Biochemist: The target is a DUF2218 domain-containing protein from Gammaproteobacteria: MSEQQFTPQLNRVAQVKTPNGSKYLQRLCKHFAHRVSADWDENRGNICFAEGTCTLQADALGLQMICSADSEQELVEIVDTIDRHFIRFAKAEAPELIWQ

The starting nanobody, numbered sequentially along its chain, is: EVQLVESGGGLVQPGGSLRLSCAASGFGFEYSYMYWVRQAPGKGLEWVSEISKLGGVTKYPQSVRGRFTISRDNAKNTLYLQMNSLRPEDTAVYYCAKAPDNTKLTEALLGSAVRGQGTLVTVSS

Here is the predicted structure of the unmutated complex.
Amino acid sequence: MSEQQFTPQLNRVAQVKTPNGSKYLQRLCKHFAHRVSADWDENRGNICFAEGTCTLQADALGLQMICSADSEQELVEIVDTIDRHFIRFAKAEAPELIWQ
Amino acid sequence: EVQLVESGGGLVQPGGSLRLSCAASGFGFEYSYMYWVRQAPGKGLEWVSEISKLGGVTKYPQSVRGRFTISRDNAKNTLYLQMNSLRPEDTAVYYCAKAPDNTKLTEALLGSAVRGQGTLVTVSS
Repeated sequence: MSEQQFTPQLNRVAQVKTPNGSKYLQRLCKHFAHRVSADWDENRGNICFAEGTCTLQADALGLQMICSADSEQELVEIVDTIDRHFIRFAKAEAPELIWQ
Repeated sequence: EVQLVESGGGLVQPGGSLRLSCAASGFGFEYSYMYWVRQAPGKGLEWVSEISKLGGVTKYPQSVRGRFTISRDNAKNTLYLQMNSLRPEDTAVYYCAKAPDNTKLTEALLGSAVRGQGTLVTVSS
């Protein structure tokens, strides 16, 4: 392990249009709570990985997910993990998922 | 509940190679940063390698960089350390390790790491 210089935290955001935002939020958070630290209710969630976080907000129009990390390589791993699980959990609806 | 079982140690001549394995169970292995740490006779714990949950980030201290390679197979819940160009100073008990929570392990807190029983590597003529 080595210390790094202070750098701004990086993020990527997905906005998903779906009537099932709360359903997907809760299923994602519940899944990860068995593996990492997660805290959620029907409208918001936070999943804490070792390298960063994913925060979630849901309303009747959809779901916003924000992944954050200190480096691009770490951020890519968080996004990939969330993306793959969301796609699996939302398989029946298959809503469009785009990360910015 | 968390179990880490190291294997693959042995006696090897300088310049030789060994591959260590660690079987993991009782936790979300694929969501954890994993580590190899070692303890030479009469010395404290020293970190040897770090790997991110998907293997995209690996880190090594200068003492082993270029000679050791950490890897993982998340489908088999197994961590590996390939050790090449071994030297007598690499002689140690090697441990597979993780932080006790879902954070990264720091050098200051190596003693709090969850680790297995270790596997002995002896590098000698």

Structural biologist: Every structure and outcome here is computationally predicted, not measured.

Biochemist: The first swap is L to R at position 54 in CDR2, where leucine rests against target E77 and D80. Does it compromise predicted recognition?

Structural biologist: Yes, severely. No reliable pose emerges, though arginine might be repelled by the target's nearby R84.

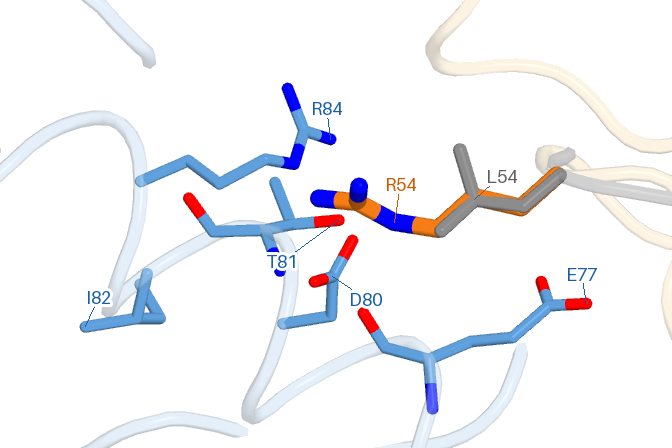
L to R at 54, overlaid on the earlier pose, with the old side chain gray, the new orange, and target residues including E77, D80 and R84 blue. Here and below, any dashes link polar atoms that lie close in one sampled model; the discussion ignores those that don't recur across predictions.

Biochemist: In CDR3, T103 grazes target A50. Is T to R at position 103 likely to hurt the interaction?

Structural biologist: Yes, it likely hurts. The placement is too uncertain to show why.

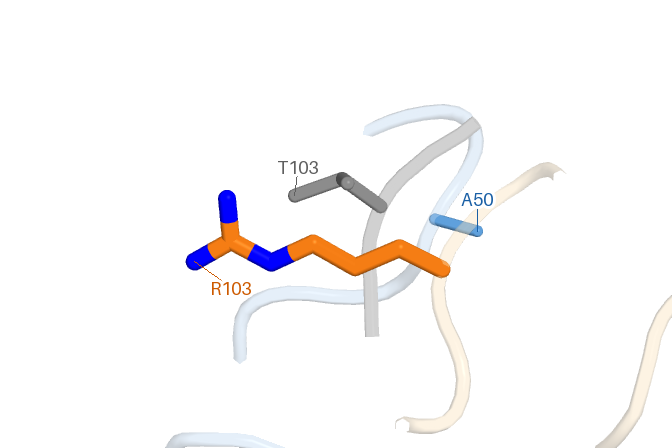
T to R at 103, beside target A50.

Biochemist: CDR1's Y31 hydrogen-bonds to target H31 and H85 and lies against F32 and R35. Is binding worse or better with Y to L at position 31 plus L to F at 54?

Structural biologist: Predicted to be worse, with no dependable pose. Losing tyrosine's hydrogen bonds could matter, but either swap may be responsible.

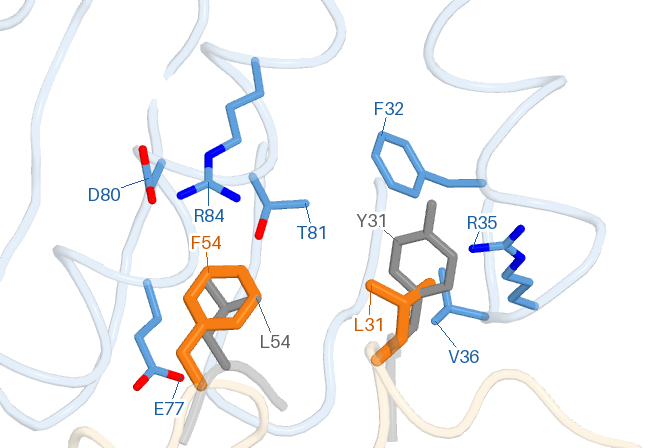
Y to L at 31 and L to F at 54, near target F32, R35 and E77.

Biochemist: With L to N at position 54, beside target E77 and D80, does the nanobody retain less affinity?

Structural biologist: Yes, far less is predicted, and the pose is unresolved. Small, polar asparagine may be unable to replace leucine's packing.

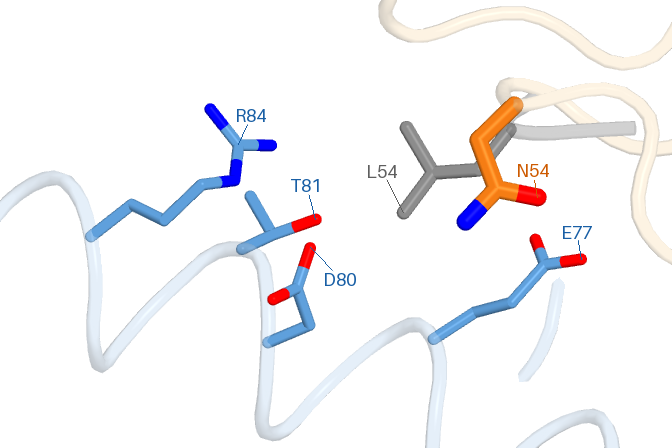
L to N at 54, near target E77 and D80.

Biochemist: CDR3's N102 touches target V36. Does N to Q at position 102, with L to I at 54, give tighter binding?

Structural biologist: No, modelled binding is much weaker. Without a trustworthy pose or separate swaps, the cause is unclear. The starting design remains the current lead.

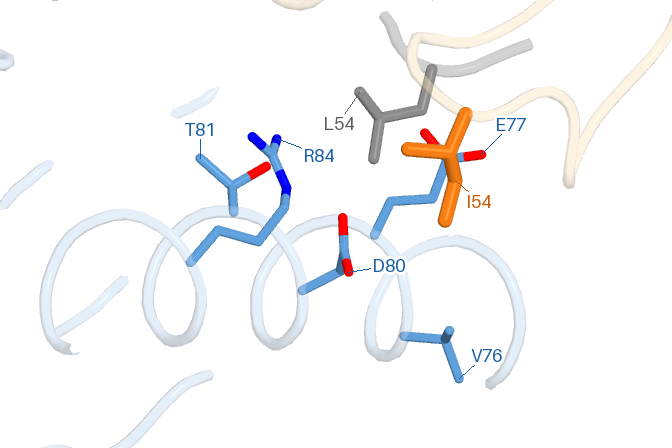
L to I at 54, near target E77 and D80.

Biochemist: CDR2's K53 contacts target F49 and forms a salt bridge with E51. Does K to M at position 53 compromise recognition?

Structural biologist: No, predicted recognition improves greatly, making this the current lead. Methionine keeps contact with target F49 and E51, adds E77 and I78, and hydrogen-bonds through its backbone to E77. Binder Y31 also reaches target T81. This partly hydrophobic patch probably suits a flexible, nonpolar chain better than a charged one.

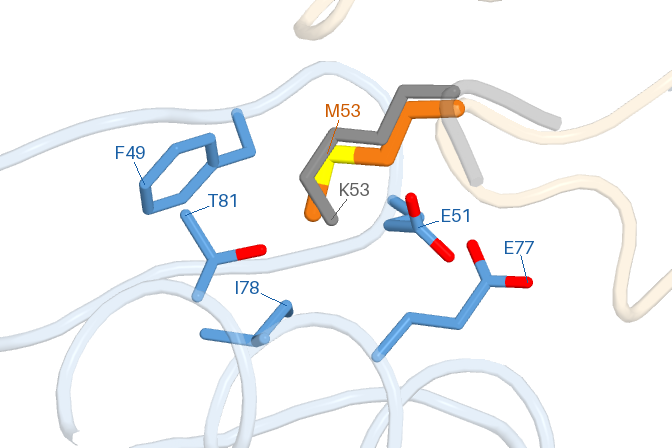
K to M at 53, among target F49, E51, E77 and I78.

Biochemist: On that lead, is L to R at position 54 likely to hurt alongside A to S at 108, a CDR3 site without steady target contact?

Structural biologist: Yes, it likely does. R54 forms a salt bridge with target D80 but approaches positive R84, while S108 stays unengaged. Backbone hydrogen bonds from binder M53 and G55 to target E77 disappear, perhaps outweighing the new bridge.

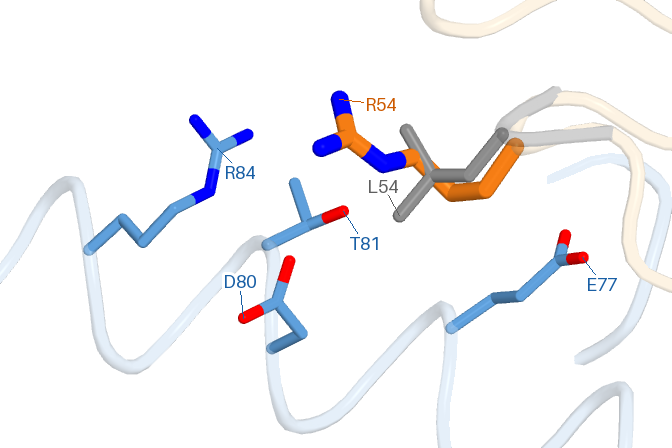
L to R at 54, with target E77, D80 and R84.

Biochemist: And L to R at position 54 alone, keeping M53: worse or better?

Structural biologist: Worse, the prediction says. R54 holds target E77 but loses leucine's D80 contact, and binder M53 again loses its E77 hydrogen bond. Repulsion from target R84 may contribute.

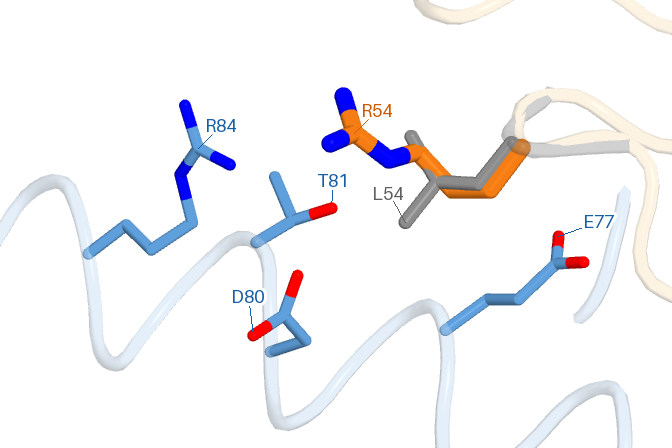
L to R at 54, beside target E77, D80 and R84.

Biochemist: This round pairs Y to Q at position 31, the tyrosine bonded to target H31 and H85, with L to Q at 105, where CDR3 brushes target M1 and S2. Is less affinity retained?

Structural biologist: Yes, less is expected. The pose shifts, Q31 only skims the target, Q105 has no lasting contact, and binder Y33 trades hydrogen-bond partners. The aromatic ring probably helped anchor the nanobody, though the swaps aren't separated.

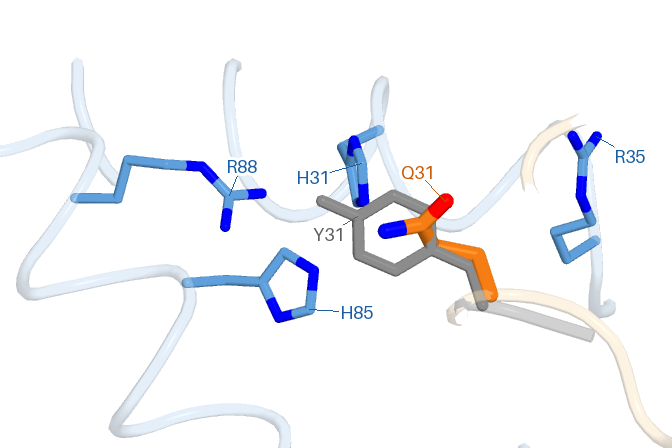
Y to Q at 31, near target H31, R35 and H85, with the old binder overlaid on the new pose.

Biochemist: CDR1's Y33 lies against target A50 and E51 and hydrogen-bonds to E74. Does Y to R at position 33, with L to R at 54, tighten binding?

Structural biologist: Yes, predicted binding is much tighter, and both join M53 in the current lead. R33 keeps target A50 and forms salt bridges with E51 and E74. Binder E50 gains a hydrogen bond to target M1's backbone. R54, still near target R84, hurt on its own, so the gain points to R33, whose positive charge presumably complements the paired glutamates.

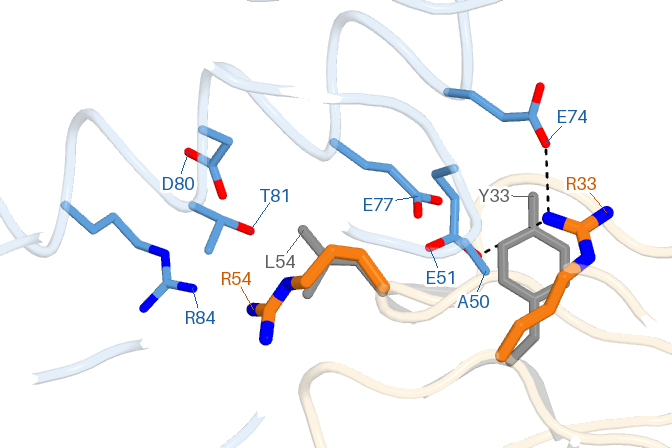
Y to R at 33 and L to R at 54, with target E51, E74, E77 and R84.

Biochemist: CDR3's L109 has no persistent target contact. Does L to D at position 109 compromise recognition?

Structural biologist: No, predicted recognition is about the same. Aspartate doesn't engage the target either, and the lead keeps leucine.

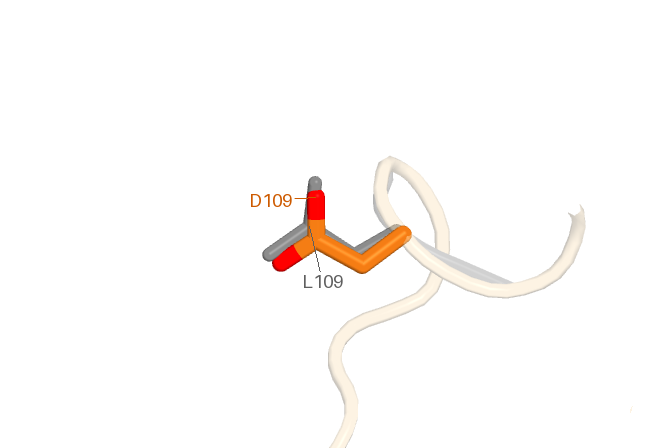
L to D at 109, with no target residue close enough to draw.

Biochemist: Binder Y31 now also touches target F49, and CDR2's G56 backbone hydrogen-bonds to target E77. Is Y to R at position 31 plus G to N at 56 likely to hurt?

Structural biologist: Yes, probably badly, and no convincing pose appears. Arginine might repel target R35, or asparagine might crowd the loop; neither is tested alone.

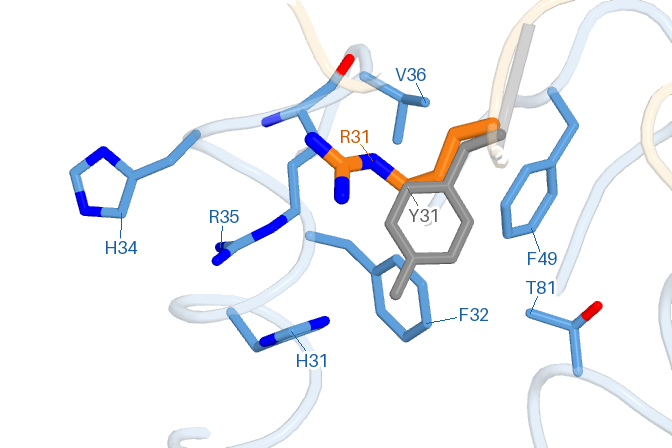
Y to R at 31, overlaid on the earlier pose, near target H31, F32 and R35.

Biochemist: Binder M53 nestles among target F49, E51, E77 and I78. Is binding worse or better with M to Q at position 53?

Structural biologist: Worse, as modelled. Glutamine hydrogen-bonds to target E51 and T81 but gives up F49, E77 and I78. Those polar bonds apparently don't repay the lost packing.

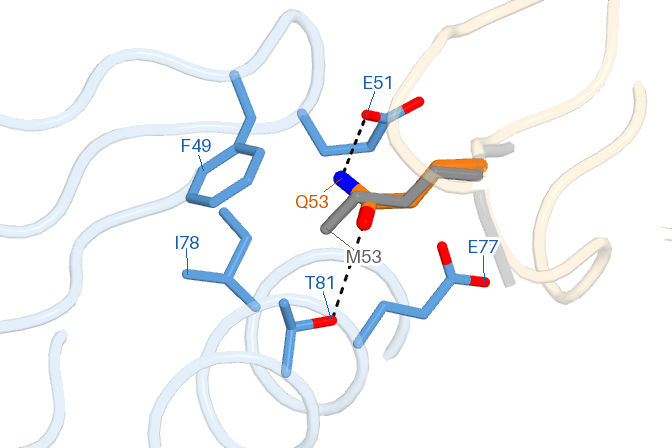
M to Q at 53, among target F49, E51, I78 and T81.

Biochemist: Does M to R at position 53, in that same patch, retain less affinity?

Structural biologist: Yes, computed affinity falls sharply. The pose is uncertain, but lysine, glutamine and arginine all trail methionine, suggesting a nonpolar preference despite the neighboring target glutamates.

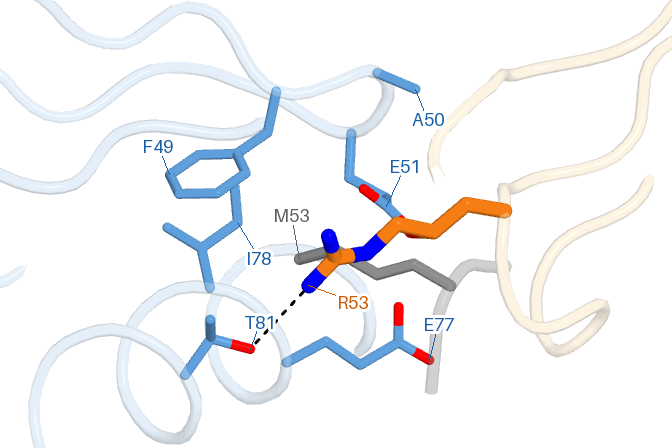
M to R at 53, near target F49, E51 and I78.

Biochemist: CDR3's T106 lightly touches target M1. Does T to V at position 106 tighten binding?

Structural biologist: No, it is predicted to be far weaker. Valine makes no steady contact, and binder E50 loses its hydrogen bond to target M1, although binder K104 gains a salt bridge to target D70. The contacts don't readily explain so large a drop.

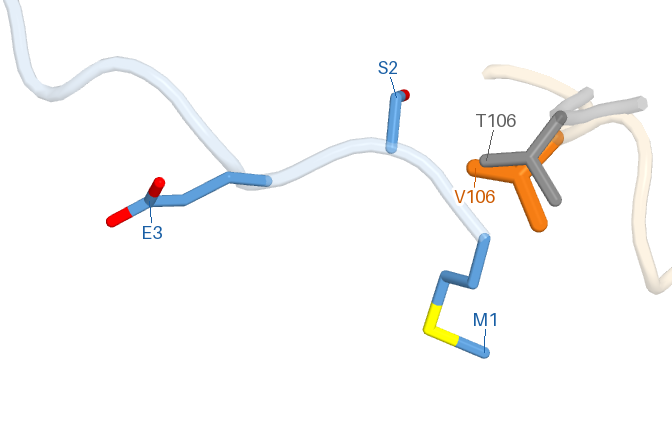
T to V at 106, near target M1, S2 and E3.

Biochemist: In CDR3, K104 meets target S2 and A50 and salt-bridges to E74, while L110 touches target M1. Does K to F at position 104 plus L to V at 110 compromise recognition?

Structural biologist: Yes, predicted recognition suffers greatly, leaving no reliable pose. Removing lysine's charge is a plausible cause, but valine may contribute.

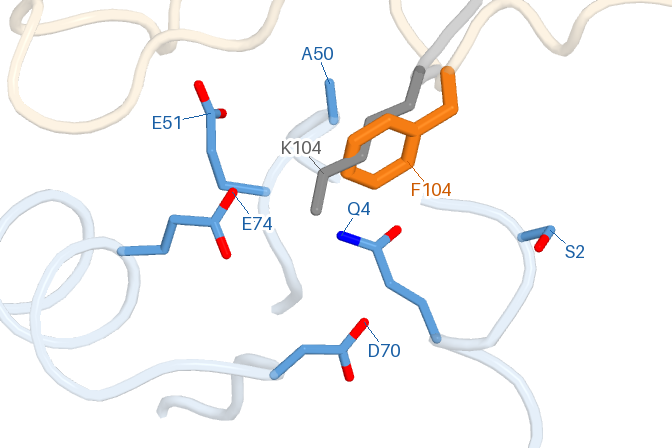
K to F at 104, near target S2, A50 and E74.

Biochemist: Is K to Y at position 104 likely to hurt, paired with T to V at 103, which grazes target A50?

Structural biologist: Yes, a large loss is expected. V103 still grazes A50. Y104 hydrogen-bonds to target S2's backbone but loses A50 and the E74 salt bridge. Again charge seems important, without being isolated.

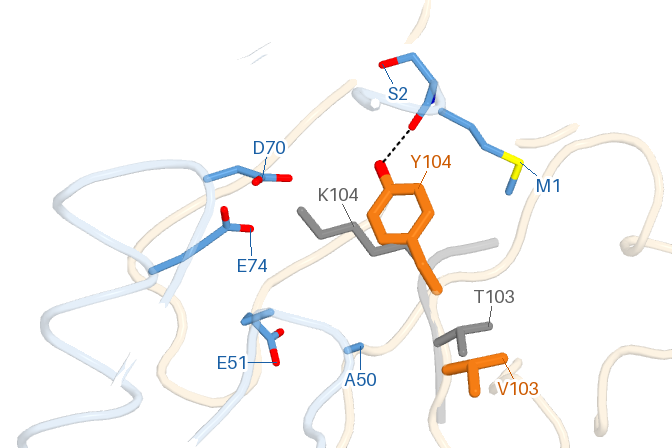
K to Y at 104 and T to V at 103, near target S2, A50 and E74.

Biochemist: Does K to R at position 104, facing target E74, plus R to L at 54, near target R84, tighten binding?

Structural biologist: No, predicted binding is about as tight, so the lead stands. R104 preserves the salt bridge with target E74 and hydrogen-bonds to A50's backbone, while L54 regains target D80. Either positive residue may serve at 104, though the swaps could offset each other.

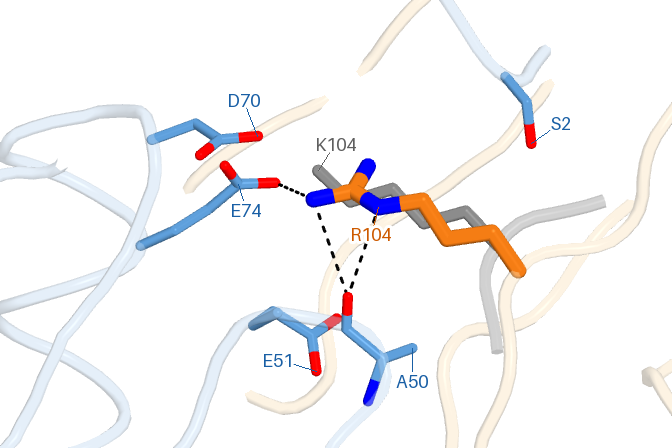
K to R at 104, near target A50 and E74.

Biochemist: Which design is best overall?

Structural biologist: The one carrying R33, M53 and R54, predicted to bind far better than the start: EVQLVESGGGLVQPGGSLRLSCAASGFGFEYSRMYWVRQAPGKGLEWVSEISMRGGVTKYPQSVRGRFTISRDNAKNTLYLQMNSLRPEDTAVYYCAKAPDNTKLTEALLGSAVRGQGTLVTVSS

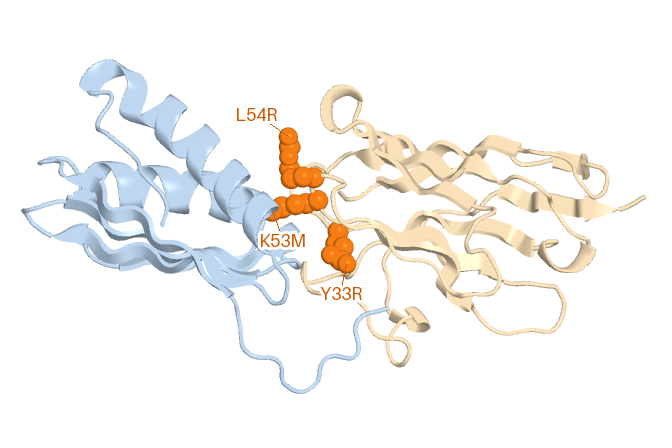
The final complex, target pale blue and binder pale orange, with changed side chains as orange spheres.

Biochemist: So what does this target want from a binder?

Structural biologist: The predictions favor arginine at binder position 33, pairing with target E51 and E74, and nonpolar methionine at 53, against target F49 and I78. Less directly, paired swaps support tyrosine at 31, bonding to target H31 and H85, and a positive charge at 104, facing target E74. CDR2's backbone holds target E77. Arginine at 54 is carried along, but leucine fares better in direct comparisons.

The predictions argue against polar or charged side chains at binder position 53, asparagine at 54, valine at 106, and probably aromatics at 104. Positive charge seems to pay where it meets the target's glutamates without displacing nonpolar packing or approaching the target's own arginines.